The target is a BrnT family toxin from Actinomycetota.

Target sequence: MVQIHRRVHERHPELDAGDVEAAWENYRFAAVRVPGEQEMRTGYDPHGRYIEMVGVLLADGVWLIYHAMTPPSKKTLKEIESARRRGY

Starting nanobody, numbered sequentially along the chain: ELQLVESGGGLVQAGGSLTVSCAASGRISDERYWGWSRQAPGKERELVAGILLGIVTYYADSVKGRFTISRDNAKNTLYLQMNSLKPEDTAMYYCAAAEDFDGPLDDVNAMDYWGQGTQVTVSG

Folding the sequences together gives this model.
Amino acid sequence: MVQIHRRVHERHPELDAGDVEAAWENYRFAAVRVPGEQEMRTGYDPHGRYIEMVGVLLADGVWLIYHAMTPPSKKTLKEIESARRRGY
Amino acid sequence: ELQLVESGGGLVQAGGSLTVSCAASGRISDERYWGWSRQAPGKERELVAGILLGIVTYYADSVKGRFTISRDNAKNTLYLQMNSLKPEDTAMYYCAAAEDFDGPLDDVNAMDYWGQGTQVTVSG
């Protein structure tokens, strides 16, 4: 189960919660930041936008997505490229 | 300009409990990461617990089940309740906060504001 924090839309009015949820669930890449607690993901929303997202796993097992932006930052794109060169 | 002041440290026997507090000079938004770190002699500083978005979002594996972080927004105060203390918990405990936080929740180098620390010593 996924929840999108209201700050995502407040900071990025072009991103609706449903779009971010779809991109999170249908992600292209995921990176563990803190095992069992925090992940970064990138994925495409229903509009074809490539979205960078960060979520935390709450105690009740719900993912709370509190950061999203499109397109992904240059830092995130470099992280993805590095992972692909290692076969991920 | 944001100031963080820790208190409540002291000497406690192994197996004991202690609460440390961190008073902030002003309101810390729920969107800021607010947490506790510690530095033992001869070791690097490490994050032990953090709250983001009004929610406890991080505990280090070494303290899970023993430490509880909480905040009281009316008092602008962050707490760390430490139970079942062990000698290896001996450290200077620092309160810290980050302005914007989208990086790893255990990244001590991402914190923007630091207190002066309060010493916790666990004997036994």

Every structure and outcome here is a computed prediction, and none has been tested by experiment.

## Round 1: Two loops at once

How would you characterise binding after I55K, P104Q and D106Y? It is predicted to be impaired, so the starting nanobody remains the working design. There, P104 in CDR3 rests against target R33, while I55 in CDR2 and D106 in CDR3 only graze target L64 and V34, respectively. The variant cannot be placed reliably on the target, and we cannot single out one mutation.

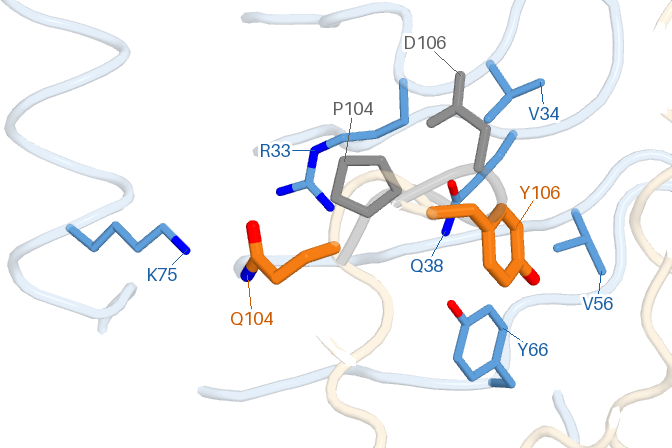
P104Q and D106Y are overlaid on the earlier pose near target R33, V34 and Q38, with old side chains gray, new ones orange and target residues blue. Each close-up shows one of several predicted models, with close polar atoms joined by dashes; a bond that most other predictions lack is treated as absent in the text.

## Round 2: Threonine at 102

Does binding survive D102T intact? Yes, and it is predicted to improve. This CDR3 aspartate lies against target H67 and makes a backbone hydrogen bond to target R33, but it also sits near the negative charge of target E52. Threonine keeps the H67 contact and gives up the hydrogen bond, so relief from charge repulsion may be part of the gain. D102T joins the working design.

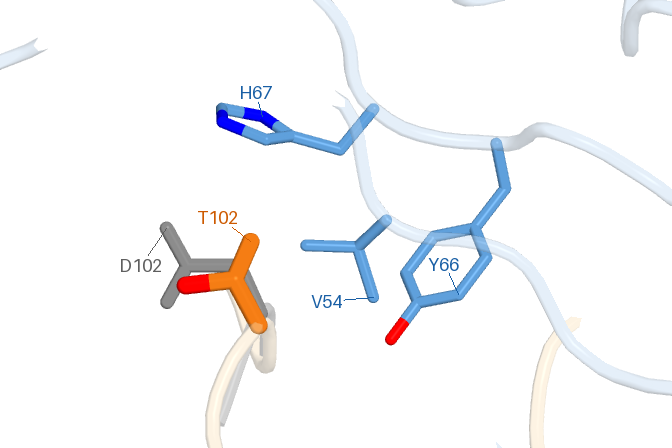
D102T is shown with target V54, Y66 and H67.

## Round 3: Proline in CDR2

Frankly, is V56P bad news for binding? Yes, predicted binding suffers badly, and valine stays. The binder's V56 makes a hydrophobic contact with the target's own V56, whereas the proline variant finds no dependable pose. Proline restricts the backbone and removes its amide hydrogen, which may distort CDR2.

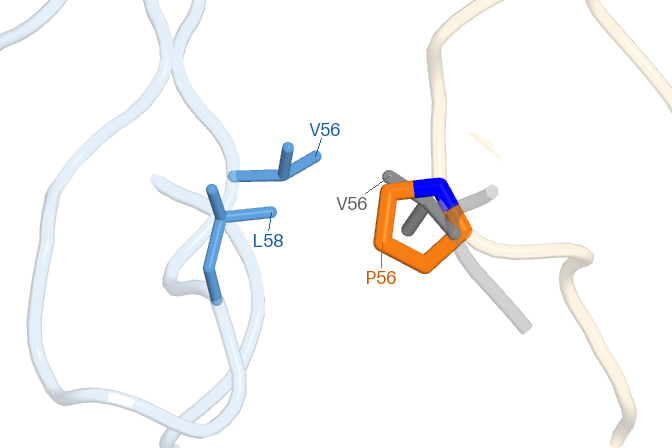
The binder's V56P appears beside target V56 and L58.

## Round 4: Glycine at 105

Would you say L105G makes a better or a worse binder? A far worse one, by prediction, so we keep leucine. L105 in CDR3 both leans on target Q38 and makes a backbone hydrogen bond to it. With glycine, the binder's placement becomes uncertain, plausibly because the packing surface is gone and the loop is floppier.

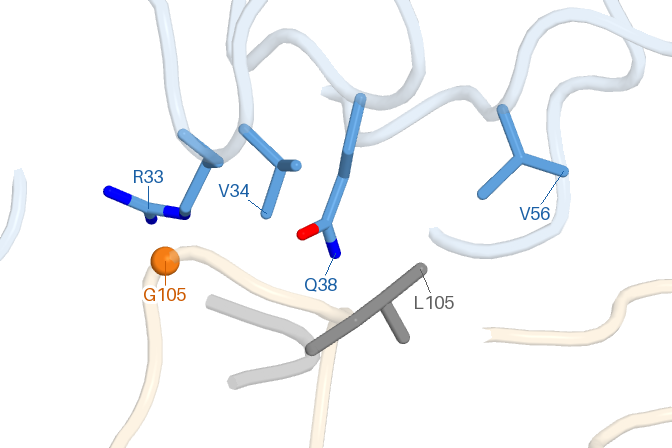
L105G is overlaid on the earlier pose near target R33, V34 and Q38.

## Round 5: Leucine at 104

Is binding lower or higher after P104L? It is predicted to be much lower, and the mutation is dropped. Proline sits against target R33, but with leucine no convincing complex emerges. Since leucine is also nonpolar, the proline ring probably contributes through its shape or its restraint of CDR3.

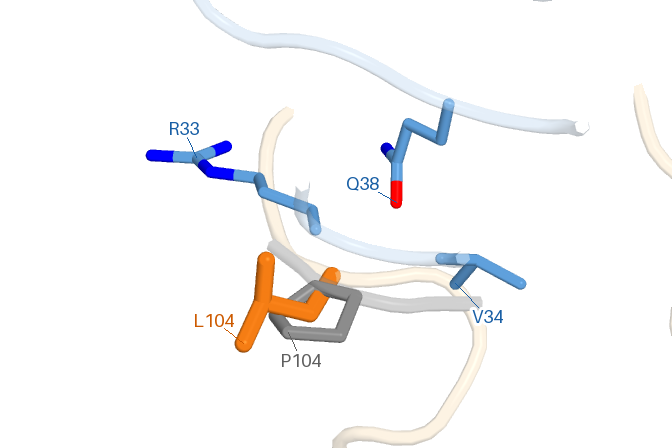
P104L is shown with target R33, V34 and Q38.

## Round 6: Along CDR3

Could T102G, G103A and N109D give the binder a tighter hold? No, the modelled hold is looser, and none is kept. Glycine at 102 loses threonine's contact with target H67 and only brushes nearby target residues. Alanine at 103 preserves the backbone hydrogen bond to target Q38, and neither residue at 109 touches the target steadily.

Elsewhere, binder D106 settles against target V34, but binder D100 loses its salt bridges to target R7 and R11. The loop seems to have shifted.

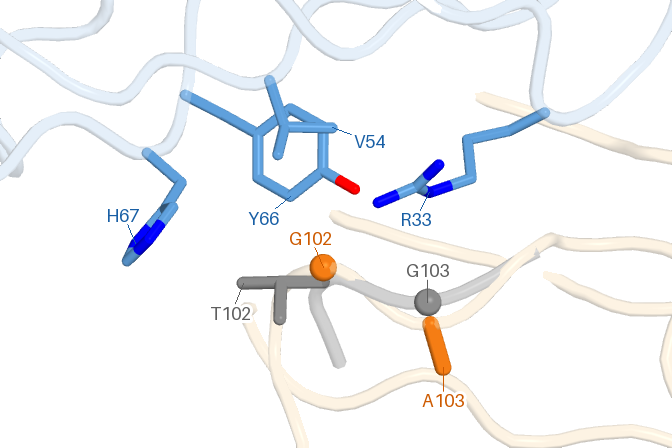
T102G and G103A appear with target R33, V54, Y66 and H67.

## Round 7: Asparagine at 102

What is the binding outcome of T102N? The prediction is impaired binding, so threonine stays. Asparagine still lies against target H67 and even adds a hydrogen bond to it, while binder Y58 gains contact with target V34. These contacts do not explain the loss, but the result suggests that threonine offers more than a lack of charge.

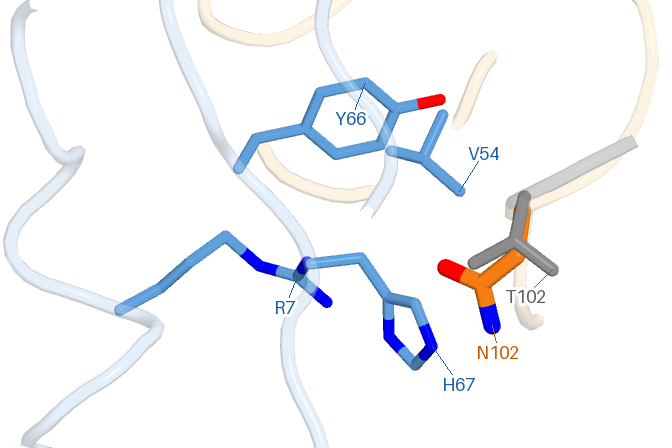
T102N is shown with target R7, V54, Y66 and H67.

## Round 8: Tryptophan in CDR2

Does binding come through L52W intact? No, it is predicted to weaken, and we retain leucine. L52 nestles against target Y66, whereas tryptophan meets target V56 instead. The large ring may not fit where leucine sits.

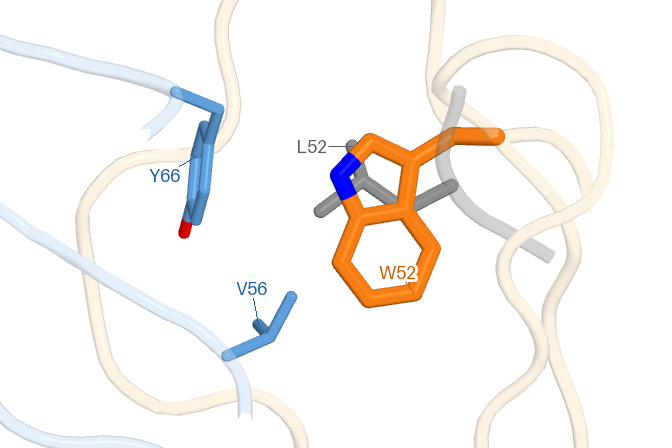
L52W appears beside target V56 and Y66.

## Round 9: Positions 100, 101 and 106

Are D100L, F101M and D106N bad news for binding? No, good news: predicted binding rises, and all three CDR3 mutations enter the working design. Position 100 trades salt bridges with target R7 and R11 for packing against target R7 and Y66. Methionine at 101 keeps the backbone hydrogen bond to target Y66, and position 106 still only skims target V34. The most visible change is at 100, but this round cannot tell us which mutation helps.

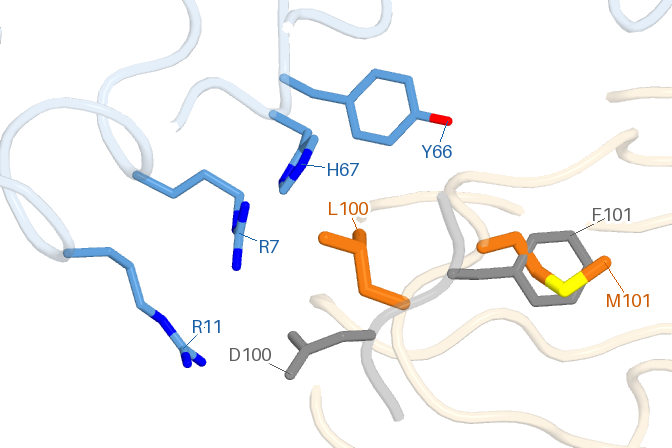
D100L and F101M are shown with target R7, R11, Y66 and H67.

## Round 10: Positions 56, 58 and 105

Do V56G, Y58L and L105F make a better or a worse binder? A much worse one is predicted, and all are set aside. Beforehand, binder V56 meets target V56, Y58 grazes target V34 and E37, and L105 holds target Q38. Afterwards there is no trustworthy pose. Lost packing at 56 or an awkward ring at 105 could contribute, though we cannot separate the effects.

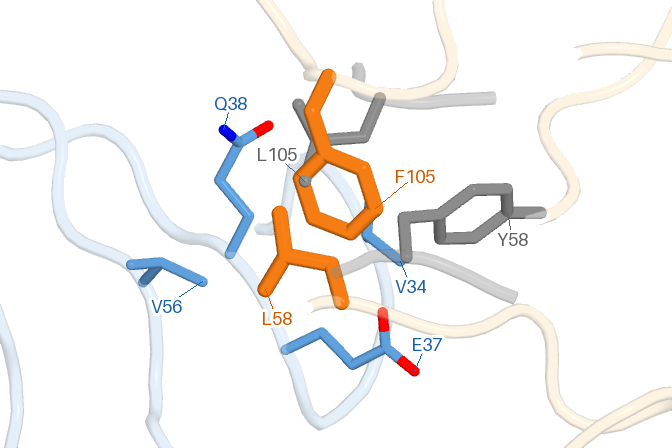
L105F and Y58L appear with target V34, E37, Q38 and V56.

## Round 11: Position 52 revisited

With CDR3 altered, is binding lower or higher after L52W? Far lower, as computed, so leucine stays. L52 now touches both target V56 and Y66, and the tryptophan variant cannot be positioned with confidence. The same mutation has lost in two backgrounds, which suggests limited room in this hydrophobic patch.

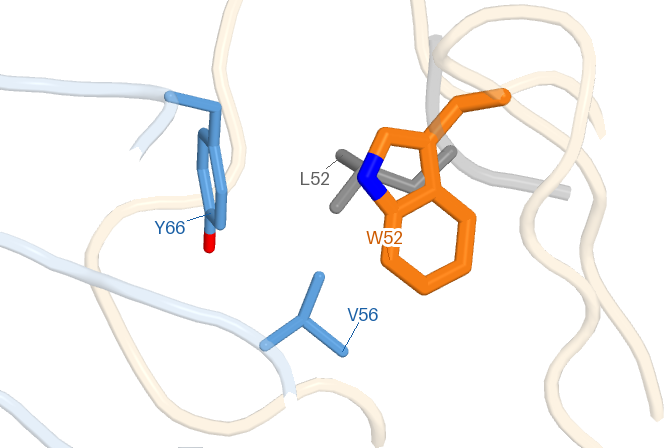
L52W is shown with target V56 and Y66.

## Round 12: Asparagine at 56

Could V56N tighten the binder's hold? No, the predicted hold stays similar, and the working design keeps valine. Asparagine maintains the contact with target V56, while binder I55 and Y58 settle against target L64 and E37, respectively. Position 56 apparently accepts a polar side chain of roughly valine's size, even though it does not accept proline.

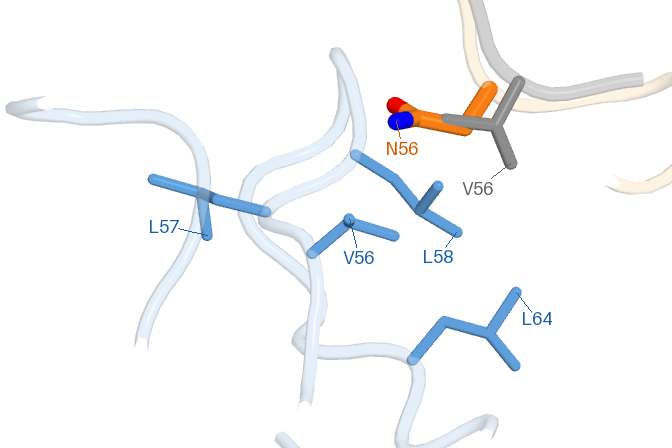
The binder's V56N appears with target V56, L57, L58 and L64.

## Round 13: Phenylalanine at 53

How would you describe binding after L53F? It is predicted to be impaired, and leucine is retained. L53 in CDR2 rests on target H5 and Y66, and phenylalanine keeps both while also reaching target R7. However, binder L100 loses its contact with that arginine, and binder V56 parts from target V56. The larger ring seems to gain its contact at its neighbours' expense.

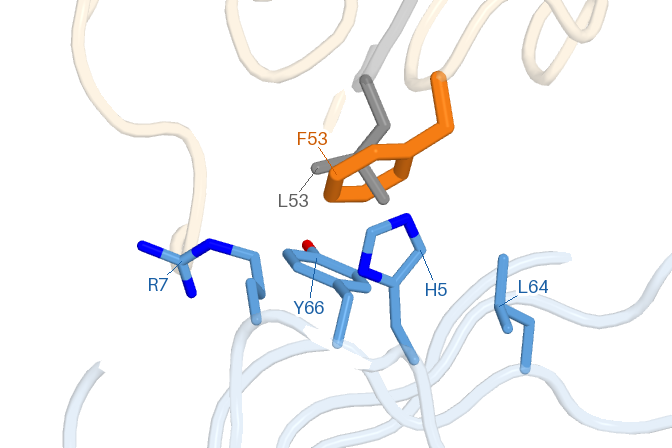
L53F is shown with target H5, R7, L64 and Y66.

## Round 14: Positions 58, 104 and 106

Does binding survive Y58N, P104Y and N106M intact? No, it is predicted to weaken sharply, and none is adopted. Asparagine at 58 turns a glancing contact into a hydrogen bond with target E37, and tyrosine at 104 still lies against target R33. Position 106 loses its light touch on target V34, and binder L100 comes away from target R7. Losing proline is a reasonable suspect given round 5, but it is not isolated here.

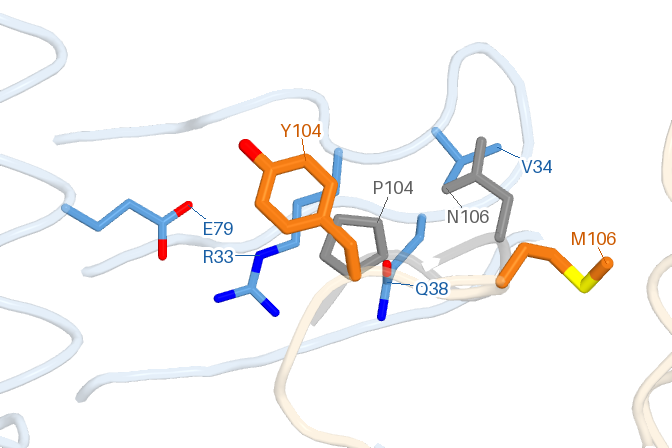
P104Y and N106M appear with target R33, V34, Q38 and E79.

## Round 15: Aspartate at 100

Honestly, is L100D bad news for binding? No, predicted binding rises, and aspartate returns to the working design. Leucine lies against target R7 and Y66, while the restored aspartate has no lasting target contact, so the contacts leave the gain unexplained. Looking back, the improvement in round 9 probably comes from F101M, D106N or both.

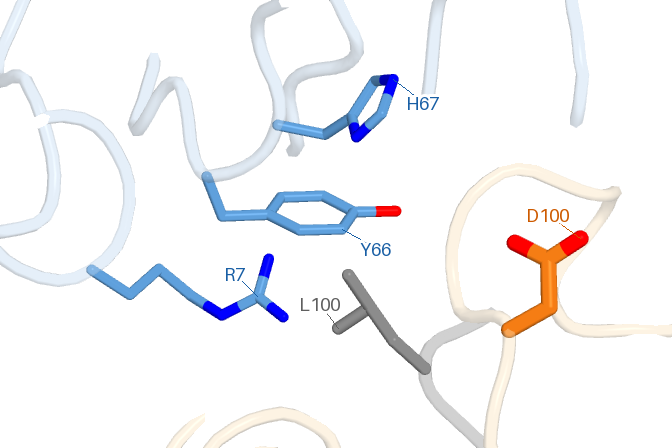
L100D is shown with target R7, Y66 and H67.

## Round 16: CDR1 and CDR2

Would you judge the binder better or worse with E31D, L52F and Y58Q? Far worse, according to the prediction, so the working design stands. In CDR1, the shorter acid at 31 keeps its salt bridge to target R7 but loses the one to R11. Phenylalanine at 52 still meets target V56 and Y66, and position 58 remains only lightly engaged.

Binder M101 gains a backbone hydrogen bond to target Q38, but binder V56 leaves target V56, and framework K64 loses its salt bridge to target E37. These losses may explain the drop, though no single mutation can be blamed.

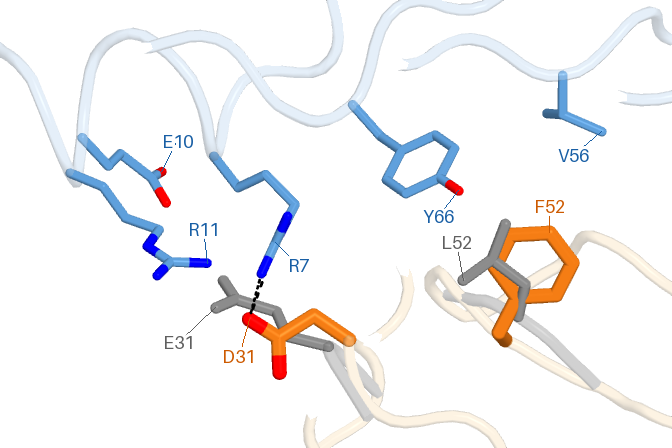
E31D and L52F appear with target R7, E10, R11, V56 and Y66.

## Round 17: Position 104 revisited

In this background, is binding lower or higher after P104L? It is predicted to be lower, and proline stays. This time leucine takes over the contact with target R33, but binder T102 loses its packing against target V54. That fits the idea that proline shapes the loop for its neighbours.

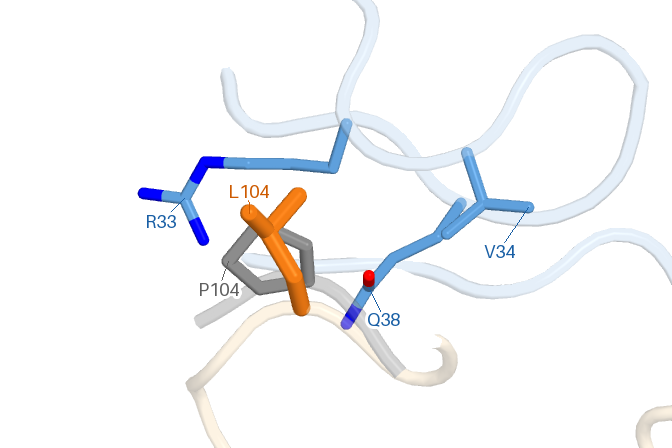
P104L is shown beside target R33, V34 and Q38.

## Round 18: A mutation in each CDR

Could E31D, Y58H and M101D give the binder a tighter hold? Yes, the modelled hold is tighter, and all three are kept. Aspartate at 101 retains the packing and backbone hydrogen bond with target Y66 and adds a salt bridge to target R7. Histidine at 58 hydrogen bonds to target E37, which tyrosine only grazes. D31 gives up glutamate's packing against target R7 but keeps the salt bridges to R7 and R11, and binder L53 now reaches R7 too.

Better pairing of charged and polar groups is a plausible reason, but the credit belongs to the set. Notice that E31D appears in both a losing and a winning combination.

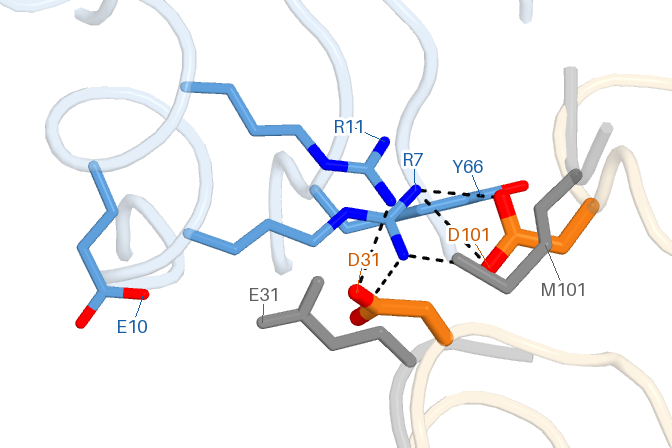
M101D and E31D appear with target R7, E10, R11 and Y66.

## What this target wants

The round 18 design is the best overall, with predicted binding far better than the start. It differs from the start by E31D, Y58H, F101D, D102T and D106N.

Final sequence: ELQLVESGGGLVQAGGSLTVSCAASGRISDDRYWGWSRQAPGKERELVAGILLGIVTHYADSVKGRFTISRDNAKNTLYLQMNSLKPEDTAMYYCAAAEDDTGPLNDVNAMDYWGQGTQVTVSG

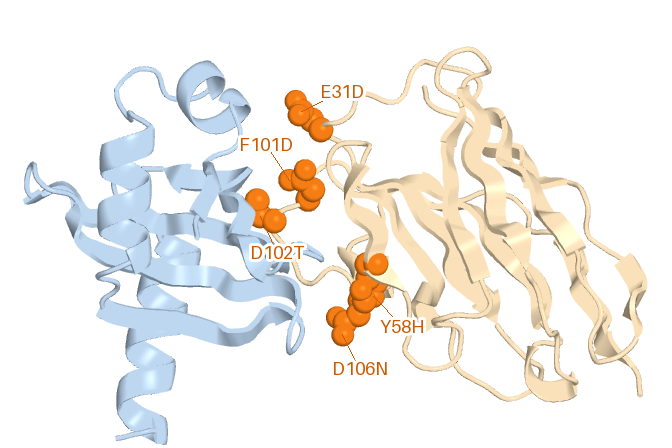
The final complex shows the target in pale blue and the binder in pale orange, with side chains that differ from the start as orange spheres.

The predictions favor acids at binder positions 31 and 101, facing the target's helix, where both pair with R7 and D31 also pairs with R11. On the target's strands, they favor moderately sized hydrophobic side chains: L52 against target V56 and Y66, and L53 against Y66 and the nearby H5 and R7. Binder V56 ends up against target L58, and asparagine does about as well where it is tried. Target E37 is met by a hydrogen bond from H58 and the positive charge of framework K64.

In CDR3, the favored arrangement places a small, neutral threonine at 102 against target H67, proline at 104 against target R33, and N106 against target V34. G103 and L105 make backbone hydrogen bonds to target Q38, with the leucine also resting on it.

The predictions argue against aromatic bulk at binder positions 52 and 53, proline at 56, aspartate or asparagine at 102, glycine at 105, and replacing P104. They also prefer aspartate to leucine at 100, even though leucine touches the target more, so an added contact should always be judged by how the whole design fares.